# A ranked series of nanobody variants against a HAD-IB family hydrolase

The starting design is a 121-residue nanobody with no reliable placement on its target, a HAD-IB family hydrolase from Chloroflexota. All structures here are computed, so every effect on binding is a prediction rather than a measurement.

Target sequence: MIVLSDMNGTLTTGSPFLGVVDWVRHNQSKIEAAWYKLSIMPSYFLAKRGLIDWQTWGQQLMLDSLGYIKDATPEKVAHVSEWLVEHELWMKRREDVVARLVKHREDGAKTYIASSMMEPFLEPFARRIGAEVIGTPTEIVNGRLKMVGDMVVNEKKIEQVLSRLGVDRVDVAYGDSIMDAPMLEKADRPIAVYPEERLRAMAQERGWEILGDAGWYA

Starting nanobody: QVQLQESGGGLVQAGGSLRLSCTTSGFPFSTSLLSWFRQAPGEEREFVGAIIYILDVTDYADSVKGRFTISRDNAKNTFYLQMNSLKTEDTAVYYCAREEFSGLRREVDVWGQGTQVTVSS

In silico complex, binder last:
Amino acid sequence: MIVLSDMNGTLTTGSPFLGVVDWVRHNQSKIEAAWYKLSIMPSYFLAKRGLIDWQTWGQQLMLDSLGYIKDATPEKVAHVSEWLVEHELWMKRREDVVARLVKHREDGAKTYIASSMMEPFLEPFARRIGAEVIGTPTEIVNGRLKMVGDMVVNEKKIEQVLSRLGVDRVDVAYGDSIMDAPMLEKADRPIAVYPEERLRAMAQERGWEILGDAGWYA
Amino acid sequence: QVQLQESGGGLVQAGGSLRLSCTTSGFPFSTSLLSWFRQAPGEEREFVGAIIYILDVTDYADSVKGRFTISRDNAKNTFYLQMNSLKTEDTAVYYCAREEFSGLRREVDVWGQGTQVTVSS
């Protein structure tokens, strides 16, 4: 039994961007952290007004945050990743969704976090719930953390998962946004988790299970 | 014309205190990233501390935290480095500077001329 889950918005409401900025504030420079937050304010207001796609904006913020980590080493990246999970992603986890993934694993399922997020950033969260990671690979080049190739998103994400596992479909998948639709379409039991408007409409049309939102489900 | 001029350097005994001043002109004082650096003989310049006044945010190098404090006087376009509990390894030429962000890079774009601080045992 194979279970997939997206990360952002599905397992956590935390922000990789905010987590990295918080690490910078405590471990590198308060001035740089303040600057990084200020520097995104113009694009934030454009995204908030719908002039930039919100999901695409969030992905760009995560990519930009890789450059905030000065003099990166494998040890420093591990420290950032543990910090990000402990102080942002785990603290803002969706306990009900996490409990479901843990239950699947206890029942003998192989559980995977399939996310566009950088793989090192996923590892501490995945370890806490006994899941494996399939994310965007990274490398360190001249003291800077960089993604390898393109960000693993949308159809490319599910294609990589299915190829790695040697299967055409999975048993269960959890996602929260329209960007998760390709992954959900490849599951026998797709579950829309606290879905944004477009995904909610699709889930209702297709009879997909919906978990979360105002008093729904336990 | 952008100018930064340090003053207040001198000879002081270990454990003593000294206050450096940096008088600025030709740019917006309150919104600029203003920094202190130092350079010991035969070494590269190293960061000491910085302030962005309008954000009320300061940073310090680990080697000086708790001993050095940056403050400012907006009416005089001057910022200060208060150095307490001085050690012989604090001996250096001290520079004030203006830094700029260009994307992710934080670089000095204007240096002062420097003032010598010598800490004797």

Numbering is sequential along each chain and follows no antibody scheme. Mutations are always in the binder, and "the parent" is the best design so far.

## 1. D59A and F101S

The predicted interaction with the target suffers with D59A and F101S. CDR2 loses a carboxylate and CDR3 an aromatic ring. Neither design has a dependable pose, so contacts cannot explain the drop.

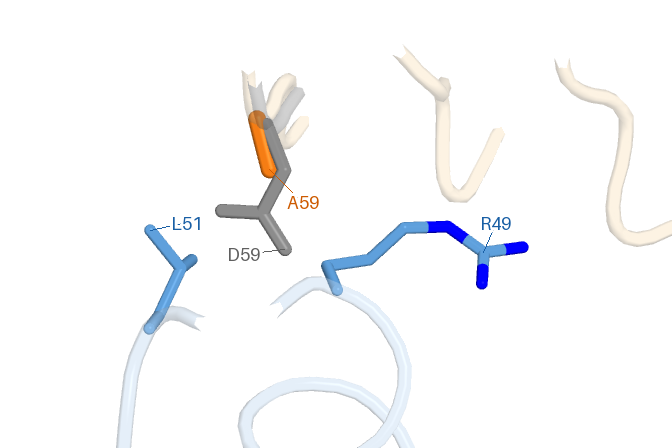
D59A near target R49 and L51, with the parent overlaid on the new pose (old side chain gray, new one orange, target residues blue). These views use one predicted model apiece and draw its polar contacts as dashes; the description keeps to bonds found in a majority of the models.

## 2. L33F and V57I

Modelled binding after L33F and V57I is worse than the parent's. Both enlarge hydrophobic side chains, in CDR1 and CDR2 respectively. Placement stays uncertain, and their effects cannot be separated.

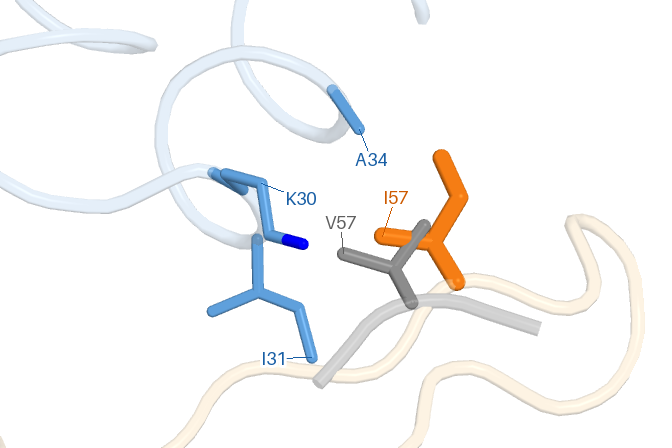
V57I beside target K30, I31 and A34.

## 3. D59T

For D59T, the direction of predicted binding is downward. A neutral, branched side chain replaces the CDR2 aspartate. This single mutation suggests that aspartate is useful here, though no trustworthy pose shows why.

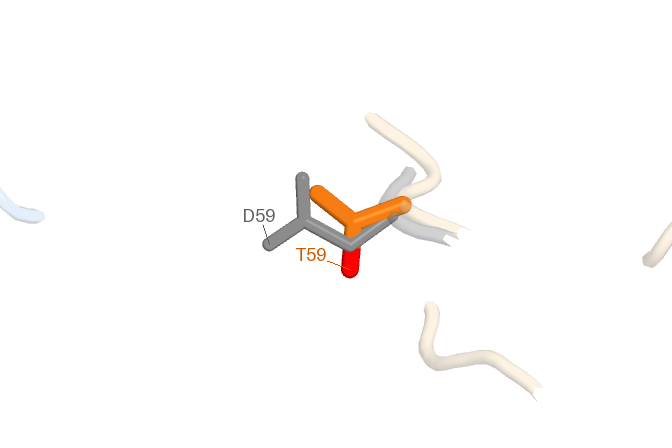
D59T, with the parent overlaid on the new pose and no target residue near enough to draw.

## 4. L33D, L55V and D59N

Following L33D, L55V and D59N, computed binding is reduced. CDR1 gains a charge, while CDR2 loses one along with some hydrophobic bulk. No settled interface is available to explain the result.

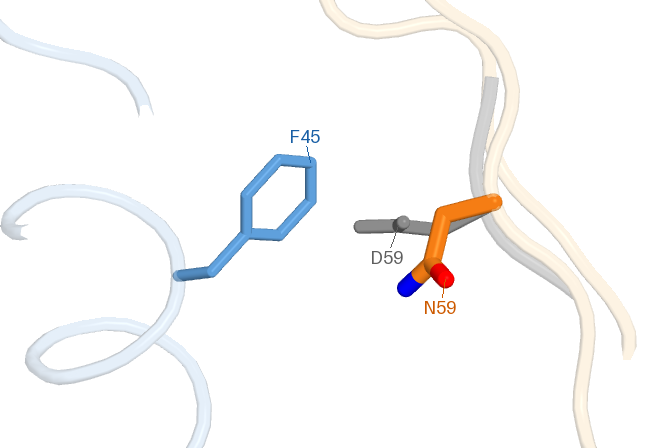
D59N near target F45, with the parent overlaid on the new pose.

## 5. A50M, F101I and R106Q

With A50M, F101I and R106Q in place, the design is predicted to roughly match the parent. CDR2 gains bulk, and CDR3 gives up a ring and a positive charge. The pose remains unresolved, and the mutations are not kept.

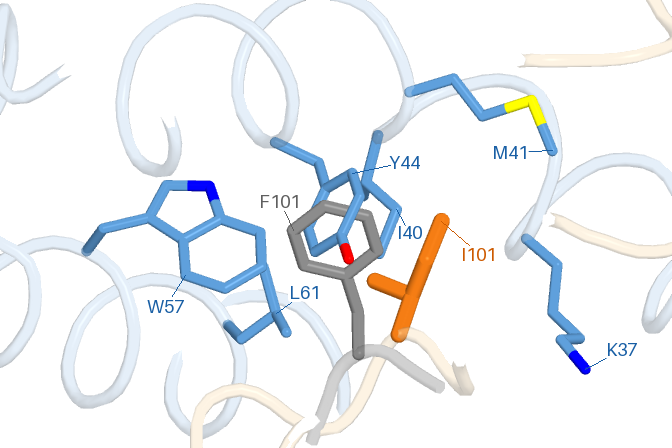
F101I among target K37, I40, M41, Y44, W57 and L61, with the parent overlaid on the new pose.

## 6. G103A and L104F

G103A and L104F are expected to make the binder less potent than the parent. Alanine restricts the CDR3 backbone and phenylalanine adds a rigid ring, but without a reliable pose the cause is unknown.

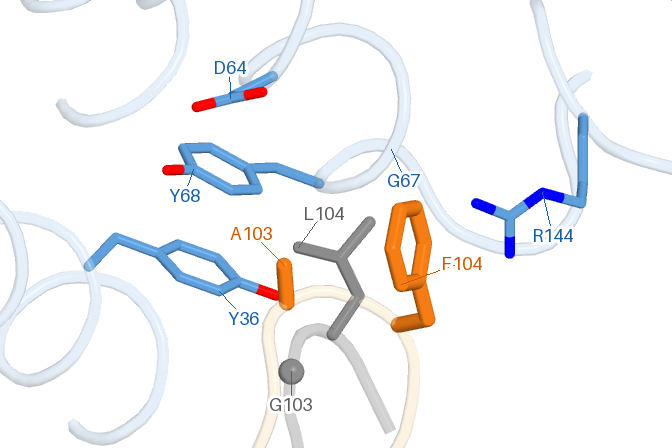
G103A and L104F near target Y36, D64, G67, Y68 and R144.

## 7. L33M, I52Q and L55D

The modelled interaction suffers with L33M, I52Q and L55D. Two hydrophobic CDR2 residues become polar, and a CDR1 side chain becomes more flexible. Lost hydrophobic surface could matter, though there are no dependable contacts to check.

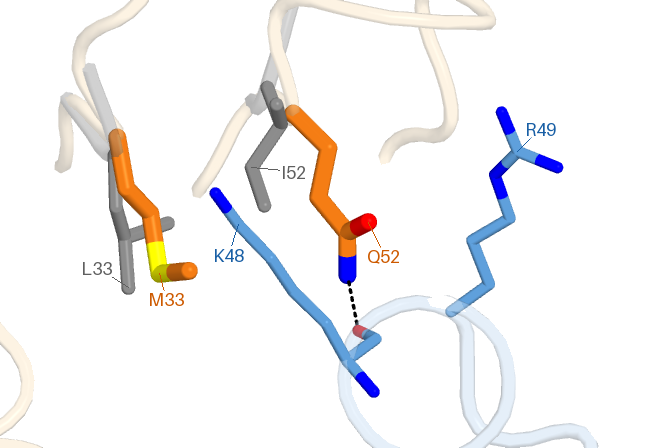
I52Q and L33M near target K48 and R49, with the parent overlaid on the new pose.

## 8. R106L

Predicted binding after R106L is worse than the parent's. Leucine lacks the CDR3 arginine's charge and side-chain hydrogen bonding, but placement is too uncertain to tie the loss to either. The starting design is still the parent.

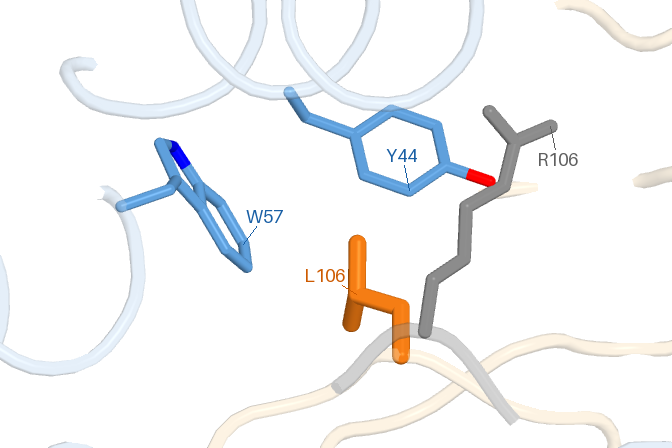
R106L near target Y44 and W57, with the parent overlaid on the new pose.

## 9. I52L

For I52L, predicted binding moves sharply upward. The previously unplaced binder now has a defined pose, with L52 in CDR2 resting against I31 on a target helix. Leucine is as large as isoleucine but branches farther from the backbone, so the gain probably comes from shape. I52L is carried forward.

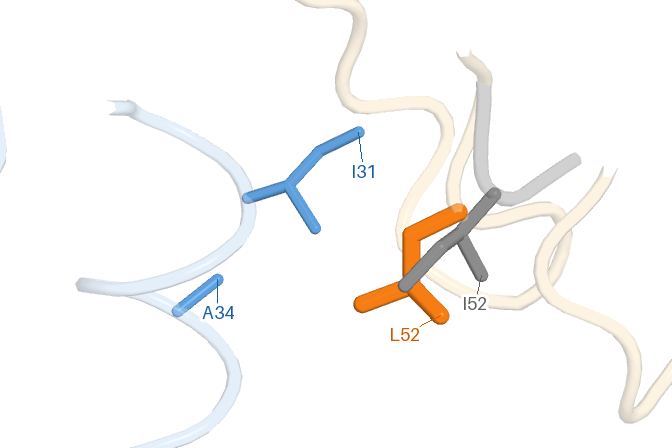
I52L beside target I31 and A34.

## 10. L104P

Following L104P, computed binding is essentially unaltered. Like leucine, proline at this CDR3 position lies against target Y36, G67 and Y68, and it adds a backbone hydrogen bond to Y36. Meanwhile, binder F101 loses contact with target I31, and binder R105 approaches the similarly charged target R144. These changes may cancel out, and the parent stays.

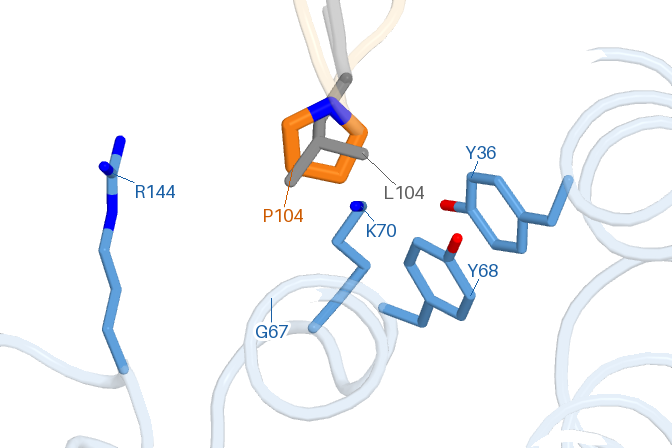
L104P among target Y36, G67, Y68, K70 and R144.

## 11. L55F, V57R and D59W

With L55F, V57R and D59W in place, the design is predicted to fall far below the parent. In the parent's CDR2, L55 touches target A34, and V57 meets target K30 and I31. Binder D59 hydrogen-bonds to target S29 and the backbone of K30 and I31, as suits a carboxylate near the start of a helix.

The variant has no reliable pose. Tryptophan cannot reproduce that network, and arginine might repel target K30, but no mutation can be blamed individually.

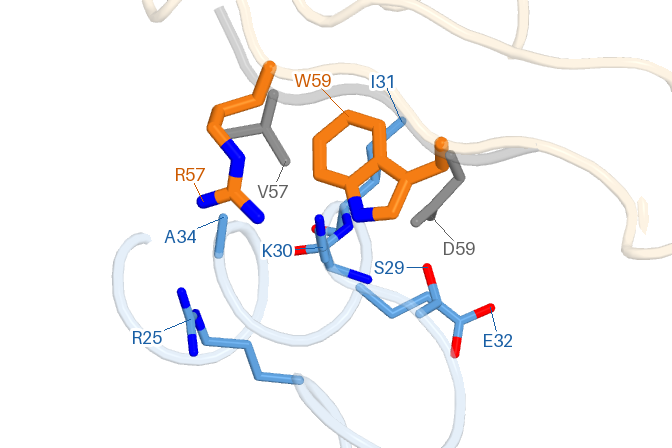
D59W and V57R overlaid on the parent's pose, near target R25, S29, K30, I31, E32 and A34.

## 12. Y53V and L104P

Y53V and L104P are expected to make the binder more potent than the parent. P104 keeps leucine's packing and adds the backbone hydrogen bond to target Y36, with the same side effects on binder F101 and R105 as in design 10.

Since L104P alone is neutral, the gain points to Y53V, at least alongside proline. Neither residue at this CDR2 position touches the target consistently, so the effect may be indirect, perhaps through loop shape. Both mutations are carried forward.

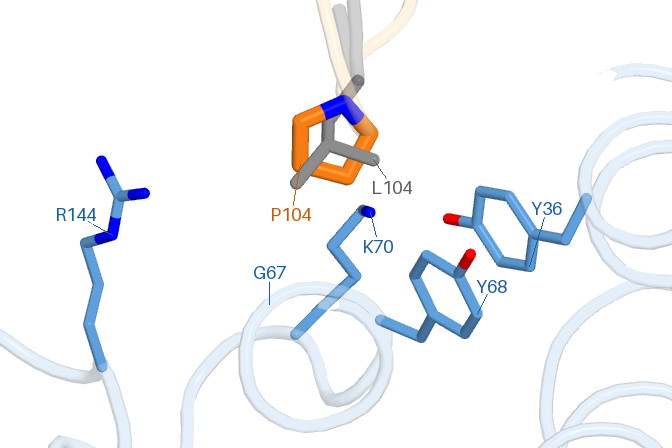
L104P beside target Y36, G67, Y68, K70 and R144.

## 13. L33I, L55Q and E100R

The predicted interaction benefits from L33I, L55Q and E100R. In CDR1, I33 only grazes target I31, where leucine sat against it. In CDR2, Q55 settles onto target L38, whereas leucine merely brushed A34 and L38. Position 100 in CDR3 has no lasting contact before or after.

Binder R105 leaves the vicinity of target R144, forms a salt bridge with target E32, and hydrogen-bonds to target Y36 and the Y68 backbone. This more complementary setting may contribute, though no single mutation can be credited. All three are carried forward.

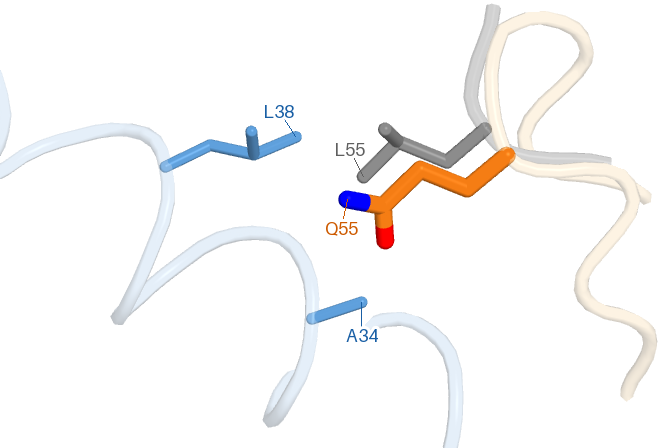
L55Q beside target A34 and L38.

## 14. V57E, D59I and P104M

Modelled binding after V57E, D59I and P104M is far worse than the parent's, and the pose becomes uncertain. Glutamate puts a charge where valine met target K30 and I31, and methionine replaces the proline lying against target Y36, G67 and Y68. Isoleucine cannot make D59's side-chain hydrogen bonds. That loss fits the earlier D59 replacements, but is not isolated here.

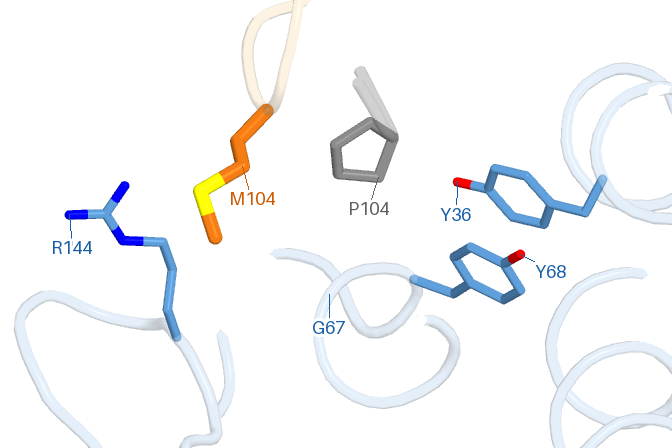
P104M overlaid on the parent's pose, near target Y36, G67, Y68 and R144.

## 15. F101W

For F101W, the direction of computed binding is downward. The larger ring keeps phenylalanine's contacts with target E32 and W35 and also reaches I31. Binder G103 and P104 gain backbone hydrogen bonds to target W35 and K70, respectively.

However, binder P104 and R105 both lose their hydrogen bonds to target Y36, and R105 loses its salt bridge to target E32. The extra bulk seems to rearrange CDR3 at a net cost, so F101 stays.

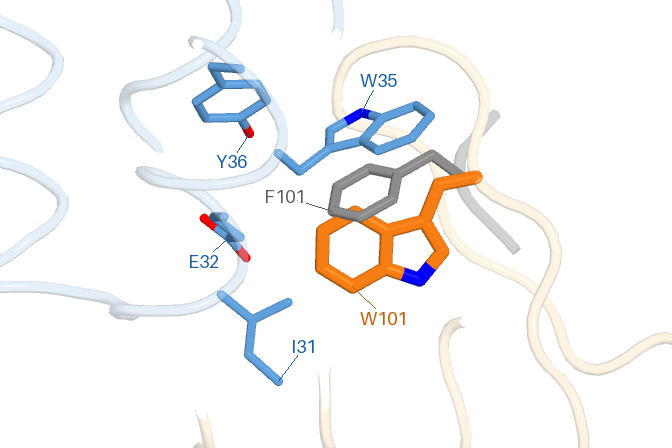
F101W among target I31, E32, W35 and Y36.

## 16. P104L

Following P104L, predicted binding is about the same. Leucine covers the same target Y36, G67 and Y68 patch without the backbone hydrogen bond. Binder I33 gains packing against target I31, while binder R105 loses its salt bridge to target E32 and its bond to the Y68 backbone. Those polar contacts therefore appear dispensable in this setting. The parent keeps P104.

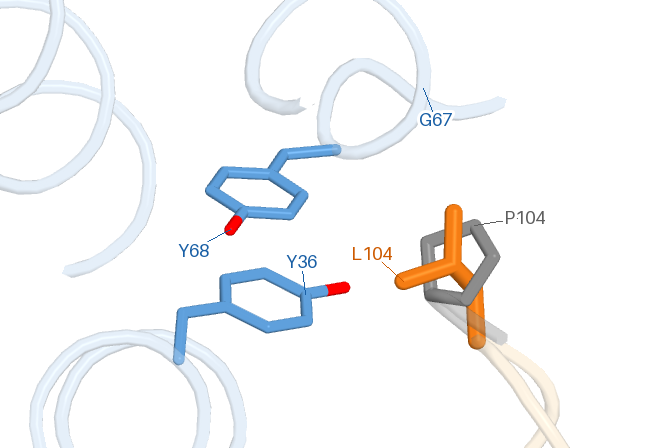
P104L beside target Y36, G67 and Y68.

## 17. I33L, R105P and R106S

With I33L, R105P and R106S in place, the design is predicted to underperform the parent by a wide margin. In the parent, R105 engages target E32, Y36, Y68 and K70, while R106 hydrogen-bonds to target S29 and leans on I31. Binder I33 only skims I31.

The variant cannot be placed reliably. Losing both long CDR3 side chains is a plausible cause, as is proline's backbone constraint, but these effects are not separated.

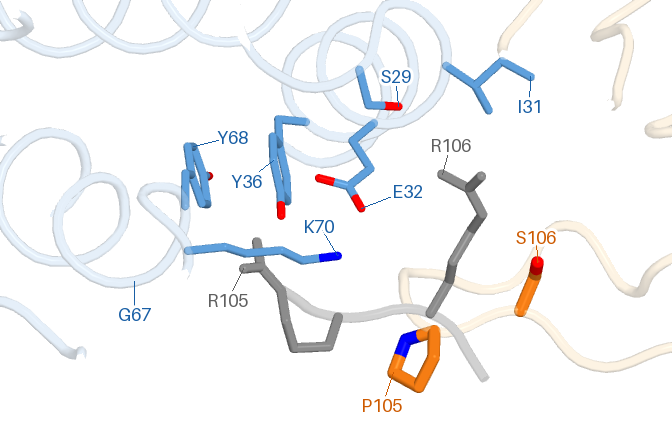
R105P and R106S near target S29, I31, E32, Y36, G67, Y68 and K70.

## The best design and what the target favors

Design 13 ranks highest, with predicted binding far better than the start's and a moderately confident interface. It carries L33I, I52L, Y53V, L55Q, E100R and L104P.

Final nanobody: QVQLQESGGGLVQAGGSLRLSCTTSGFPFSTSILSWFRQAPGEEREFVGAILVIQDVTDYADSVKGRFTISRDNAKNTFYLQMNSLKTEDTAVYYCARERFSGPRREVDVWGQGTQVTVSS

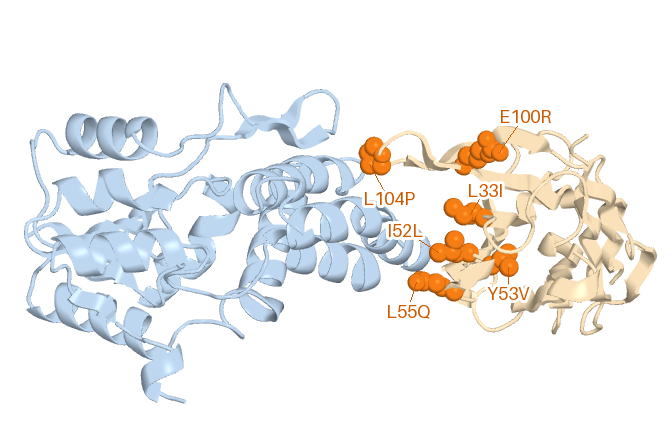
The final complex, with the target pale blue, the binder pale orange and side chains that differ from the start as orange spheres.

The predictions favor a binder that covers the target's helical surface from K30 to L38, together with S29 and the G67 to K70 stretch. In CDR2, they favor leucine over isoleucine at 52, against target I31, and aspartate at 59, bonding to target S29 and the adjoining backbone. A compact valine at 57 and glutamine at 55 also fit, though neither position is tested alone. Valine at 53 appears to help without steady contact.

In CDR3, the models prefer phenylalanine to tryptophan at 101, against target E32 and W35, and accept either proline or leucine at 104. Arginines suit 105 and 106, where long side chains can both pack and reach polar partners.

The predictions argue against replacing D59, enlarging F101 or removing both arginines, and they do not reliably reward an added contact when the rest of the loop shifts with it.